# Side-chain swaps in a nanobody against the XerC core-binding domain

The starting design was a 113-residue nanobody (VHH) that the modelling could not place on its target with any confidence. That target was the core-binding domain of the tyrosine recombinase XerC from Nitrobacter winogradskyi.

Target sequence: SDIGQQIVRWLTHLRAERRLSPKTLEAYARDVRQCLMFLGQHWSEQVTLEGFVALEPADIRSFMAARRADDIGGRSLMRSLAGLRSFARFLE

Starting nanobody: QVQLVESGGGLVQPGRSLRLSCAASGYTSSIYYMAWYRQAPGKQRELVASILKNGNTYYADSVKGRFTISRDNGKNTVYLQMNSLKPEDTAVYYCNVNYDEYWGQGTQVTVSS

Predicted starting complex, target first:
């Protein structure tokens, strides 16, 4: 299935675990979507599951640098990392 | 408030064409990703085609060469031109914007003799 369907499955999984607040889940979903849109624009192509799972630390740092340039606070940046790590771990 | 309105579905014979439209409203920021998905009875929703703001497109193997996705950025509208329709294309078609969790009601496409 495509990466969009995997986001839905991931959030459903996290909700079923009941370890995170609804606000945290909403933030995770937003941060992952923003990352996908950044990558699609940066690479000028669709973000595939395979491409996302293959992301390197340097790719993640590039995303974070772009977010910092948009004047995103440090706590929001740390939240974005947590959400991305959670999604990446769910994908394997 | 976000709203997605799919239209253009119908009942057609194999080999005919349909053109689907989806108007997105209520978005305050730029729409980078627009896509068409479909869901047949008893199956999971699957990606059919997608298009990025820059015009880059993707098509599922099952529709390559028959379907064409396009968008009007000024109207926040995405289109799916479906040619050479087959019974296997029978499904409810949905559009999606920016990987959002929100889905409209969809538009039914039925390809049958």
């Amino acid at each position: 299935s495509d990466i969009g369907q995997q986001i839905v499955r991931w959030l459903t999984h996290l909700r079923a675990e009941r370890r995170l607040s609804p606000k945290t889940l909403e933030a995770y979903a937003r941060d992952v979507r923003q990352c996908l849109m950044f990558l699609g624009q940066h690479w000028s192509e669709q973000v595939t599951l395979e491409g996302f799972v293959a992301l390197e630390p340097a790719d993640i740092r590039s995303f974070m640098a772009a977010r910092r340039a948009d004047d995103i606070g440090g706590r929001s940046l740390m939240r974005s990392l947590a959400g991305l790590r959670s999604f990446a771990r769910f994908l394997e | 408030q976000v709203q997605l309105v799919e239209s253009g579905g119908g009942l057609v014979q194999p080999g005919r064409s349909l053109r689907l439209s989806c108007a997105a409203s209520g978005y305050t920021s730029s729409i980078y990703y627009m896509a068409w998905y479909r869901q047949a009875p008893g199956k999971q929703r699957e990606l059919v085609a997608s298009i990025l703001k820059n015009g880059n497109t993707y098509y599922a193997d099952s529709v390559k060469g028959r379907f064409t996705i396009s968008r009007d950025n000024g109207k926040n509208t995405v289109y799916l031109q479906m040619n050479s329709l087959k019974p296997e294309d029978t499904a409810v078609y949905y559009c999606n914007v920016n990987y959002d969790e929100y889905w409209g009601q969809g538009t039914q496409v039925t390809v049958s003799s």

All structures and binding effects here were computed, and however reasonable they look, none was measured. Numbering runs sequentially along each chain, without an antibody scheme. Each variant was made from, and compared with, the best design up to that point, called the template.

## 1. Y99Q/D100W

Swapping these two CDR3 residues was predicted to weaken binding. The pair traded an aromatic ring for an amide and an acid for a bulky indole. Neither design had a reliable pose, so no contact explained the drop.

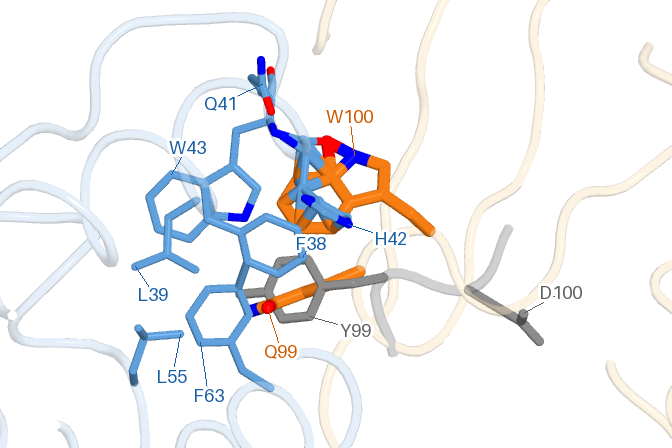
Y99Q/D100W near target F38, Q41, H42 and W43, with the old binder laid onto the new pose, old side chains gray, new ones orange and target residues blue. The close-ups each come from a single predicted structure, whose polar contacts are dashed; the description keeps to bonds found in a majority of the models.

## 2. D100S

D100S alone was predicted to bind worse. It removed a negative charge from CDR3, but with the placement still uncertain, the loss could not be tied to a partner.

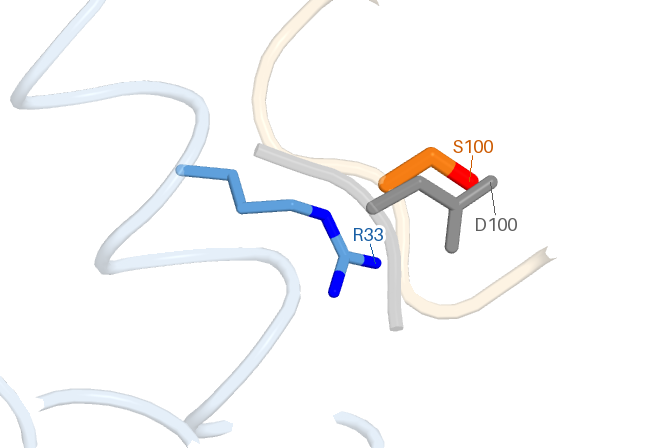
D100S with target R33.

## 3. N98M

The N98M variant was predicted to bind more weakly. A flexible hydrophobic chain replaced a short amide in CDR3, and the nanobody still found no definite site.

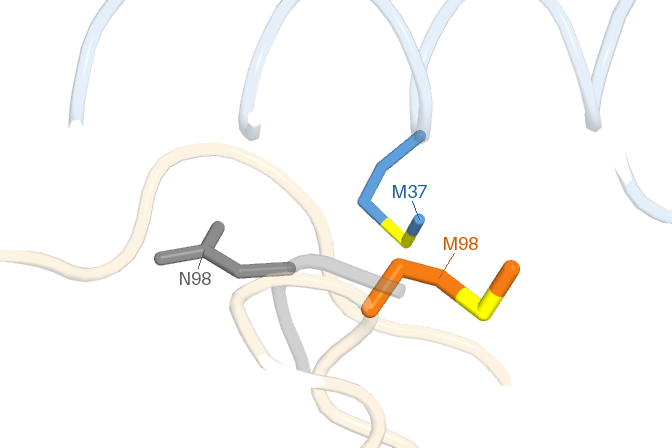
N98M with target M37, the old binder laid onto the new pose.

## 4. S50Y/N98Y

Tyrosines at CDR2 position 50 and CDR3 position 98 were predicted to be deleterious together. The docking remained unresolved, leaving the cause unclear and the starting design still the template.

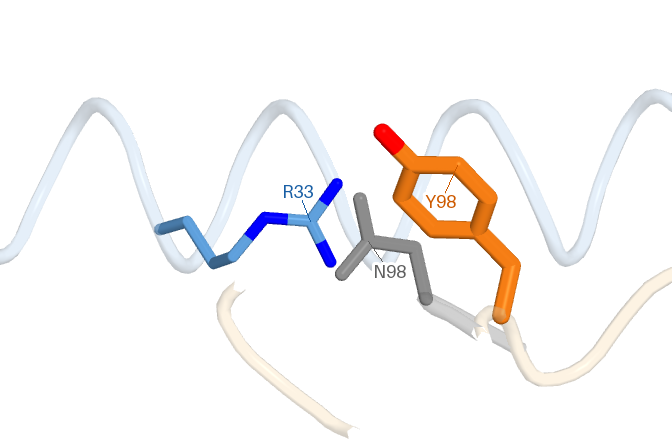
N98Y with target R33.

## 5. Y32M

Y32M, in CDR1, was predicted to bind better and became the template. The nanobody now had a credible pose, with its M32 against M37 and Q41 on a target helix. A slim, flexible side chain probably fitted this surface more easily than a rigid ring.

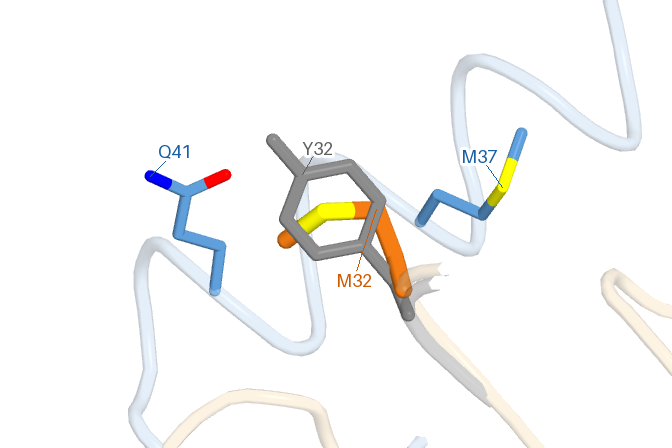
Y32M with target M37 and Q41.

## 6. S50W

With S50W, the nanobody was predicted to bind far worse. Its S50 had hydrogen-bonded to Q46 in a target loop, and the tryptophan variant lost the defined pose altogether. The indole may have been too large for that spot.

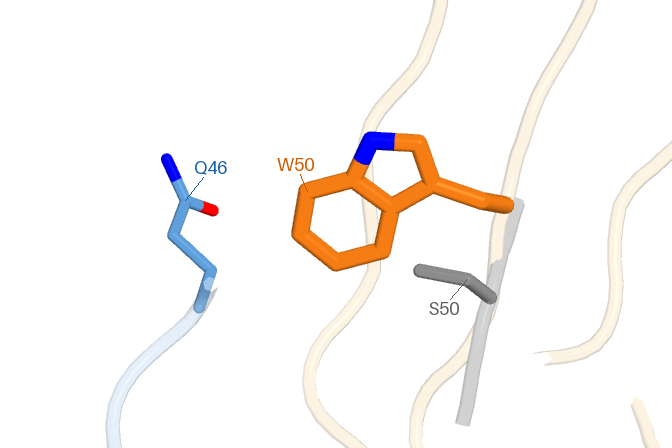
S50W with target Q46.

## 7. M32W

M32W was predicted to be strongly deleterious. The methionine's packing on target M37 and Q41 gave way to an uncertain placement. Together with the original tyrosine, this suggested that large aromatics fitted poorly here.

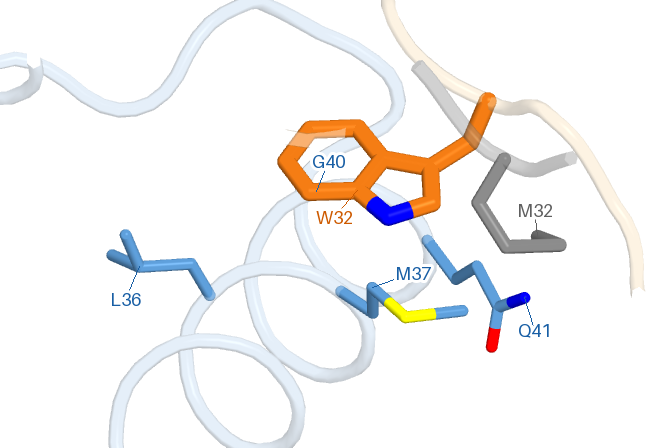
M32W with target L36, M37, G40 and Q41.

## 8. M32V

Valine at the same position was predicted to be neutral. It rested on target M37 and Q41 as methionine had, so modest nonpolar bulk seemed sufficient. The template kept M32.

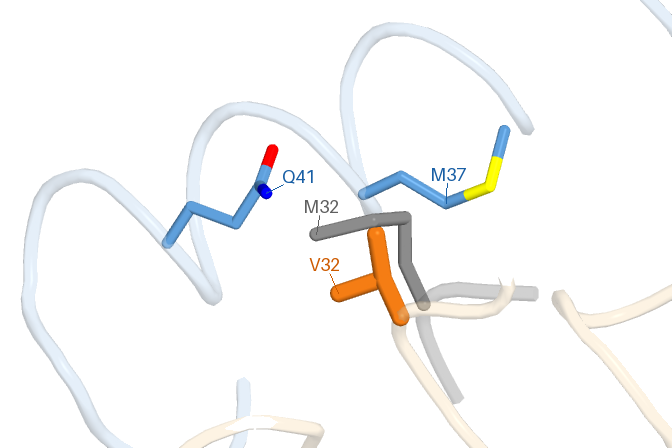
M32V with target M37 and Q41.

## 9. S50R

The S50R variant was predicted to bind much more weakly. A long, charged chain replaced the hydroxyl that had bonded to target Q46, and the pose became unreliable. As with tryptophan, crowding was a plausible cause.

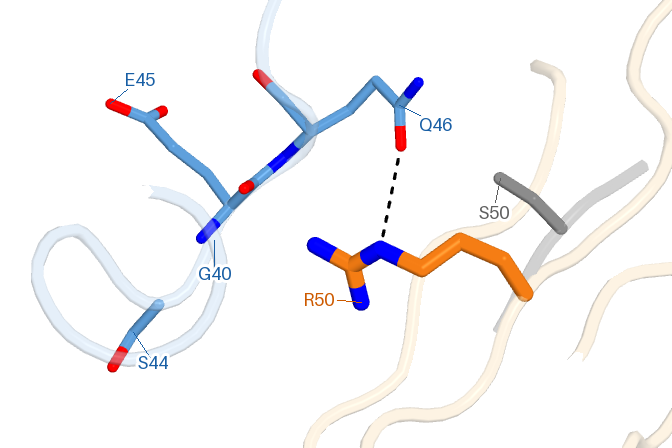
S50R with target G40, S44, E45 and Q46.

## 10. L52F

L52F, in CDR2, was predicted to bind about as well as the template and was not kept. Leucine had touched target G40, E45 and Q46, whereas phenylalanine lay on M37, G40 and Q41. Binder N54 gained hydrogen bonds and packing with target Q41, while binder N56 lost its bond to the target S44 backbone. These changes apparently balanced out.

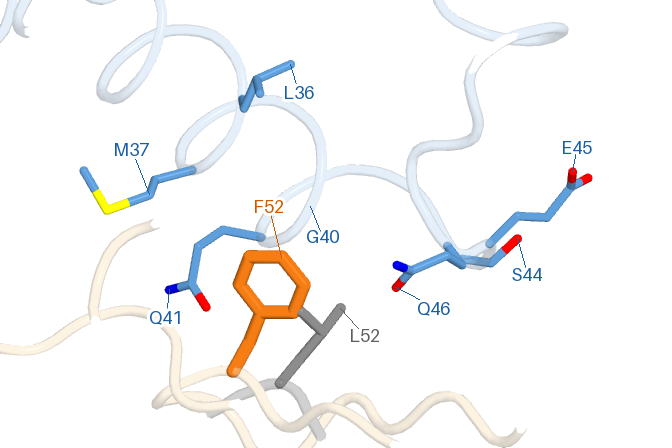
L52F with target M37, G40, Q41, E45 and Q46.

## 11. N56Y/Y99R

This combination of CDR2 and CDR3 swaps was predicted to bind far worse. Binder N56 had hydrogen-bonded to the target S44 backbone. Binder Y99 had packed against target I7, R33, L36 and M37, with a backbone hydrogen bond to R33. No dependable pose remained. Arginine seemed ill suited to a greasy patch beside another arginine, but either swap could have been responsible.

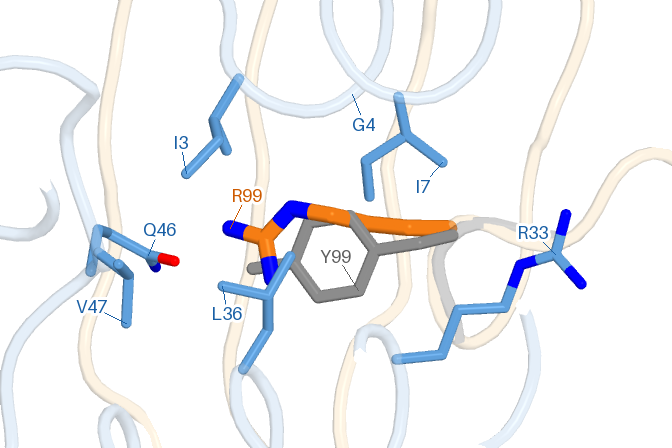
Y99R with target I3, G4, I7, R33 and L36, the variant laid onto the earlier pose.

## 12. Y99S

On its own, Y99S was predicted to be strongly deleterious, and the model no longer settled on a site. Serine kept a hydroxyl but could not cover target I7, L36 and M37, which pointed to the tyrosine ring as an anchor.

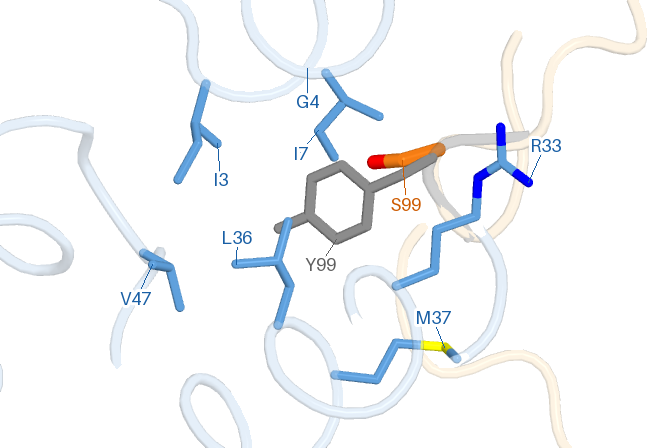
Y99S with target I7, R33, L36 and M37, the variant laid onto the earlier pose.

## 13. S50L

Leucine at position 50 was also predicted to bind far more weakly. It could not replace the serine's hydrogen bond to target Q46, and the pose was lost. Aromatic, charged and aliphatic replacements had all fared badly, suggesting a need for something small and polar.

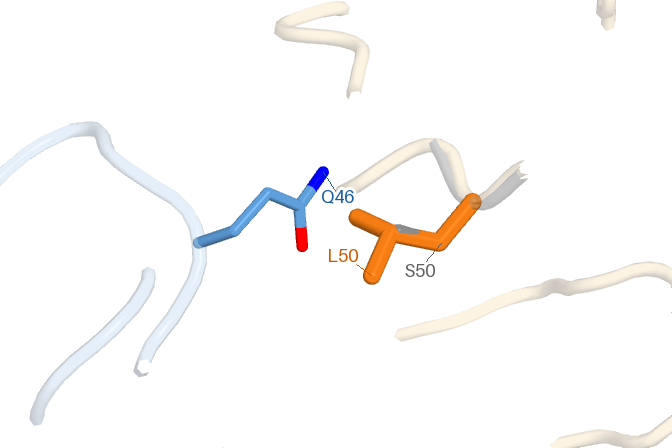
S50L with target Q46, the variant laid onto the earlier pose.

## 14. L52I

L52I was predicted to bind more tightly and was carried forward. Isoleucine stayed on target E45 and Q46 but no longer touched G40, and binder S50 gained a backbone hydrogen bond to Q46. Meanwhile, target R33 lost its salt bridge with binder E101 and its bond to the binder Y99 backbone. CDR2 may have seated better on the loop, though these mixed changes did not clearly explain the gain.

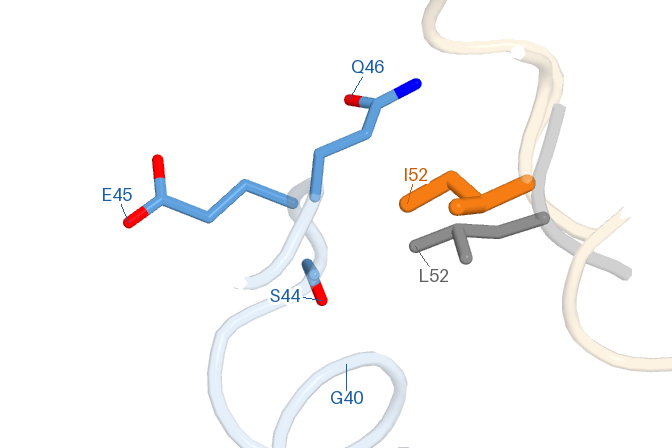
L52I with target G40, S44, E45 and Q46.

## 15. I52S/N54Y

These two CDR2 swaps were predicted to be beneficial and entered the template together. S52 touched only target Q46, while Y54 packed on target S44 and E45 in place of asparagine's hydrogen bond to the S44 backbone.

Contacts also shifted elsewhere. Binder Y33 took over hydrogen bonding and packing with target D2 from framework Y37, which now bonded to the target G4 backbone. Binder R45 lost a backbone bond to target Q5. The benefit may have come from this wider rearrangement and could not be assigned to either swap.

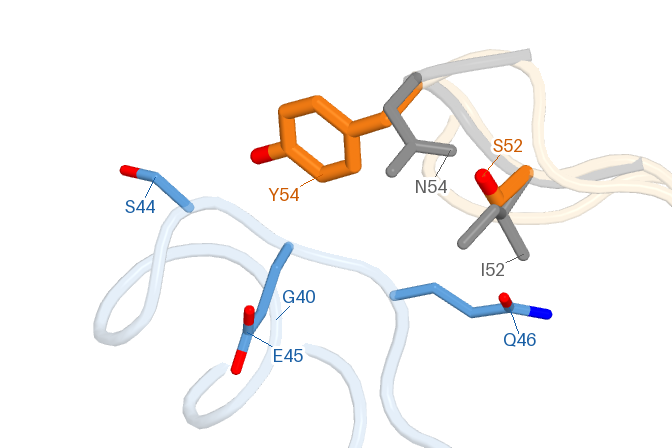
I52S/N54Y with target G40, S44, E45 and Q46, the old binder laid onto the new pose.

## 16. Y54S

Y54S was predicted to leave binding essentially unchanged, so Y54 stayed. Serine exchanged the ring's packing for a hydrogen bond to target E45. Binder M32, Y33 and W103 gained contact with target E45, Q46 and V8, respectively, while binder N56 left Q46. An aromatic at 54 therefore seemed dispensable.

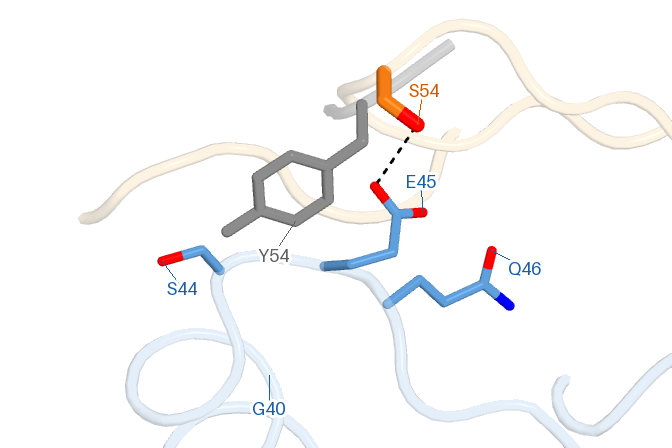
Y54S with target G40, S44, E45 and Q46.

## 17. S30K/Y99F

The S30K/Y99F variant was predicted to bind much worse. In CDR1, S30 had only grazed target M37 and Q41, while binder Y99 had nestled against target I3, G4, I7, R33 and L36. The variant could not be placed reliably. The missing tyrosine hydroxyl, the long charged lysine or both might have been to blame.

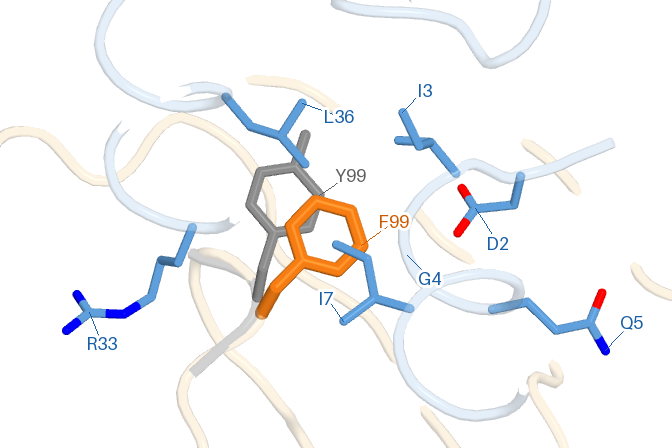
Y99F with target I3, G4, I7, R33 and L36, the variant laid onto the earlier pose.

## 18. Y58N

Y58N, in CDR2, was predicted to bind better and was kept. Tyrosine had packed on target S1 and D2, which asparagine gave up apart from a light touch on D2. Framework W103 gained packing on target V8, although binder E101 came close to the like-charged target E26. Removing bulk may have let the nanobody settle differently, but the contacts offered only a partial explanation.

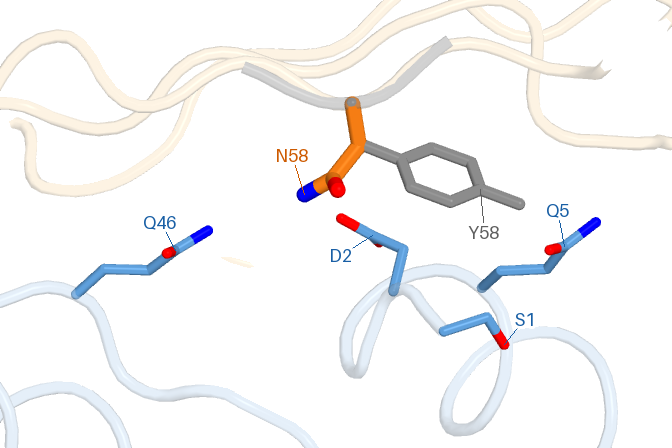
Y58N with target S1, D2, Q5 and Q46.

## The resulting design

The best design overall carried Y32M/L52S/N54Y/Y58N. It had a confidently modelled interface and was predicted to bind far better than the start.

Final nanobody: QVQLVESGGGLVQPGRSLRLSCAASGYTSSIMYMAWYRQAPGKQRELVASISKYGNTNYADSVKGRFTISRDNGKNTVYLQMNSLKPEDTAVYYCNVNYDEYWGQGTQVTVSS

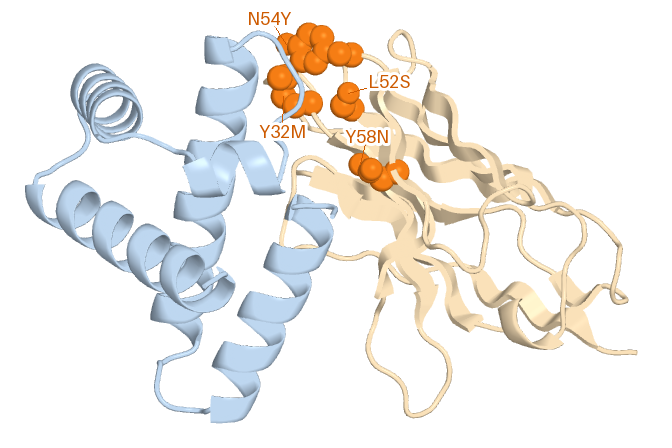
The final complex, with the target pale blue, the binder pale orange and side chains that differ from the start as orange spheres.

## What this target wants from a binder

The predictions favored two main contacts on the target's helices. One was binder Y99, lying across target I3, G4, I7, R33 and L36. The other was a modest nonpolar side chain at binder 32, methionine or valine, against target M37 and Q41.

Polar contacts surrounded them in the final model. Binder Y33 and S50 hydrogen-bonded to target D2, and binder D100 formed a salt bridge with target R33. Framework Y37 bonded to the backbone of target G4 and Q5, while framework L47 packed on D2 and Q5, and W103 on V8. Most of these roles were not tested by swaps.

Along the target's S44–Q46 loop, the predictions were more permissive. They accepted several side chains at binder 52, and tyrosine or serine at 54. Near the target's N-terminus, they preferred asparagine to tyrosine at binder 58.

The predictions argued against enlarging S50, placing a large aromatic at 32 or stripping the ring from 99. Binder E101 beside target E26 remained a possible source of repulsion that no variant addressed.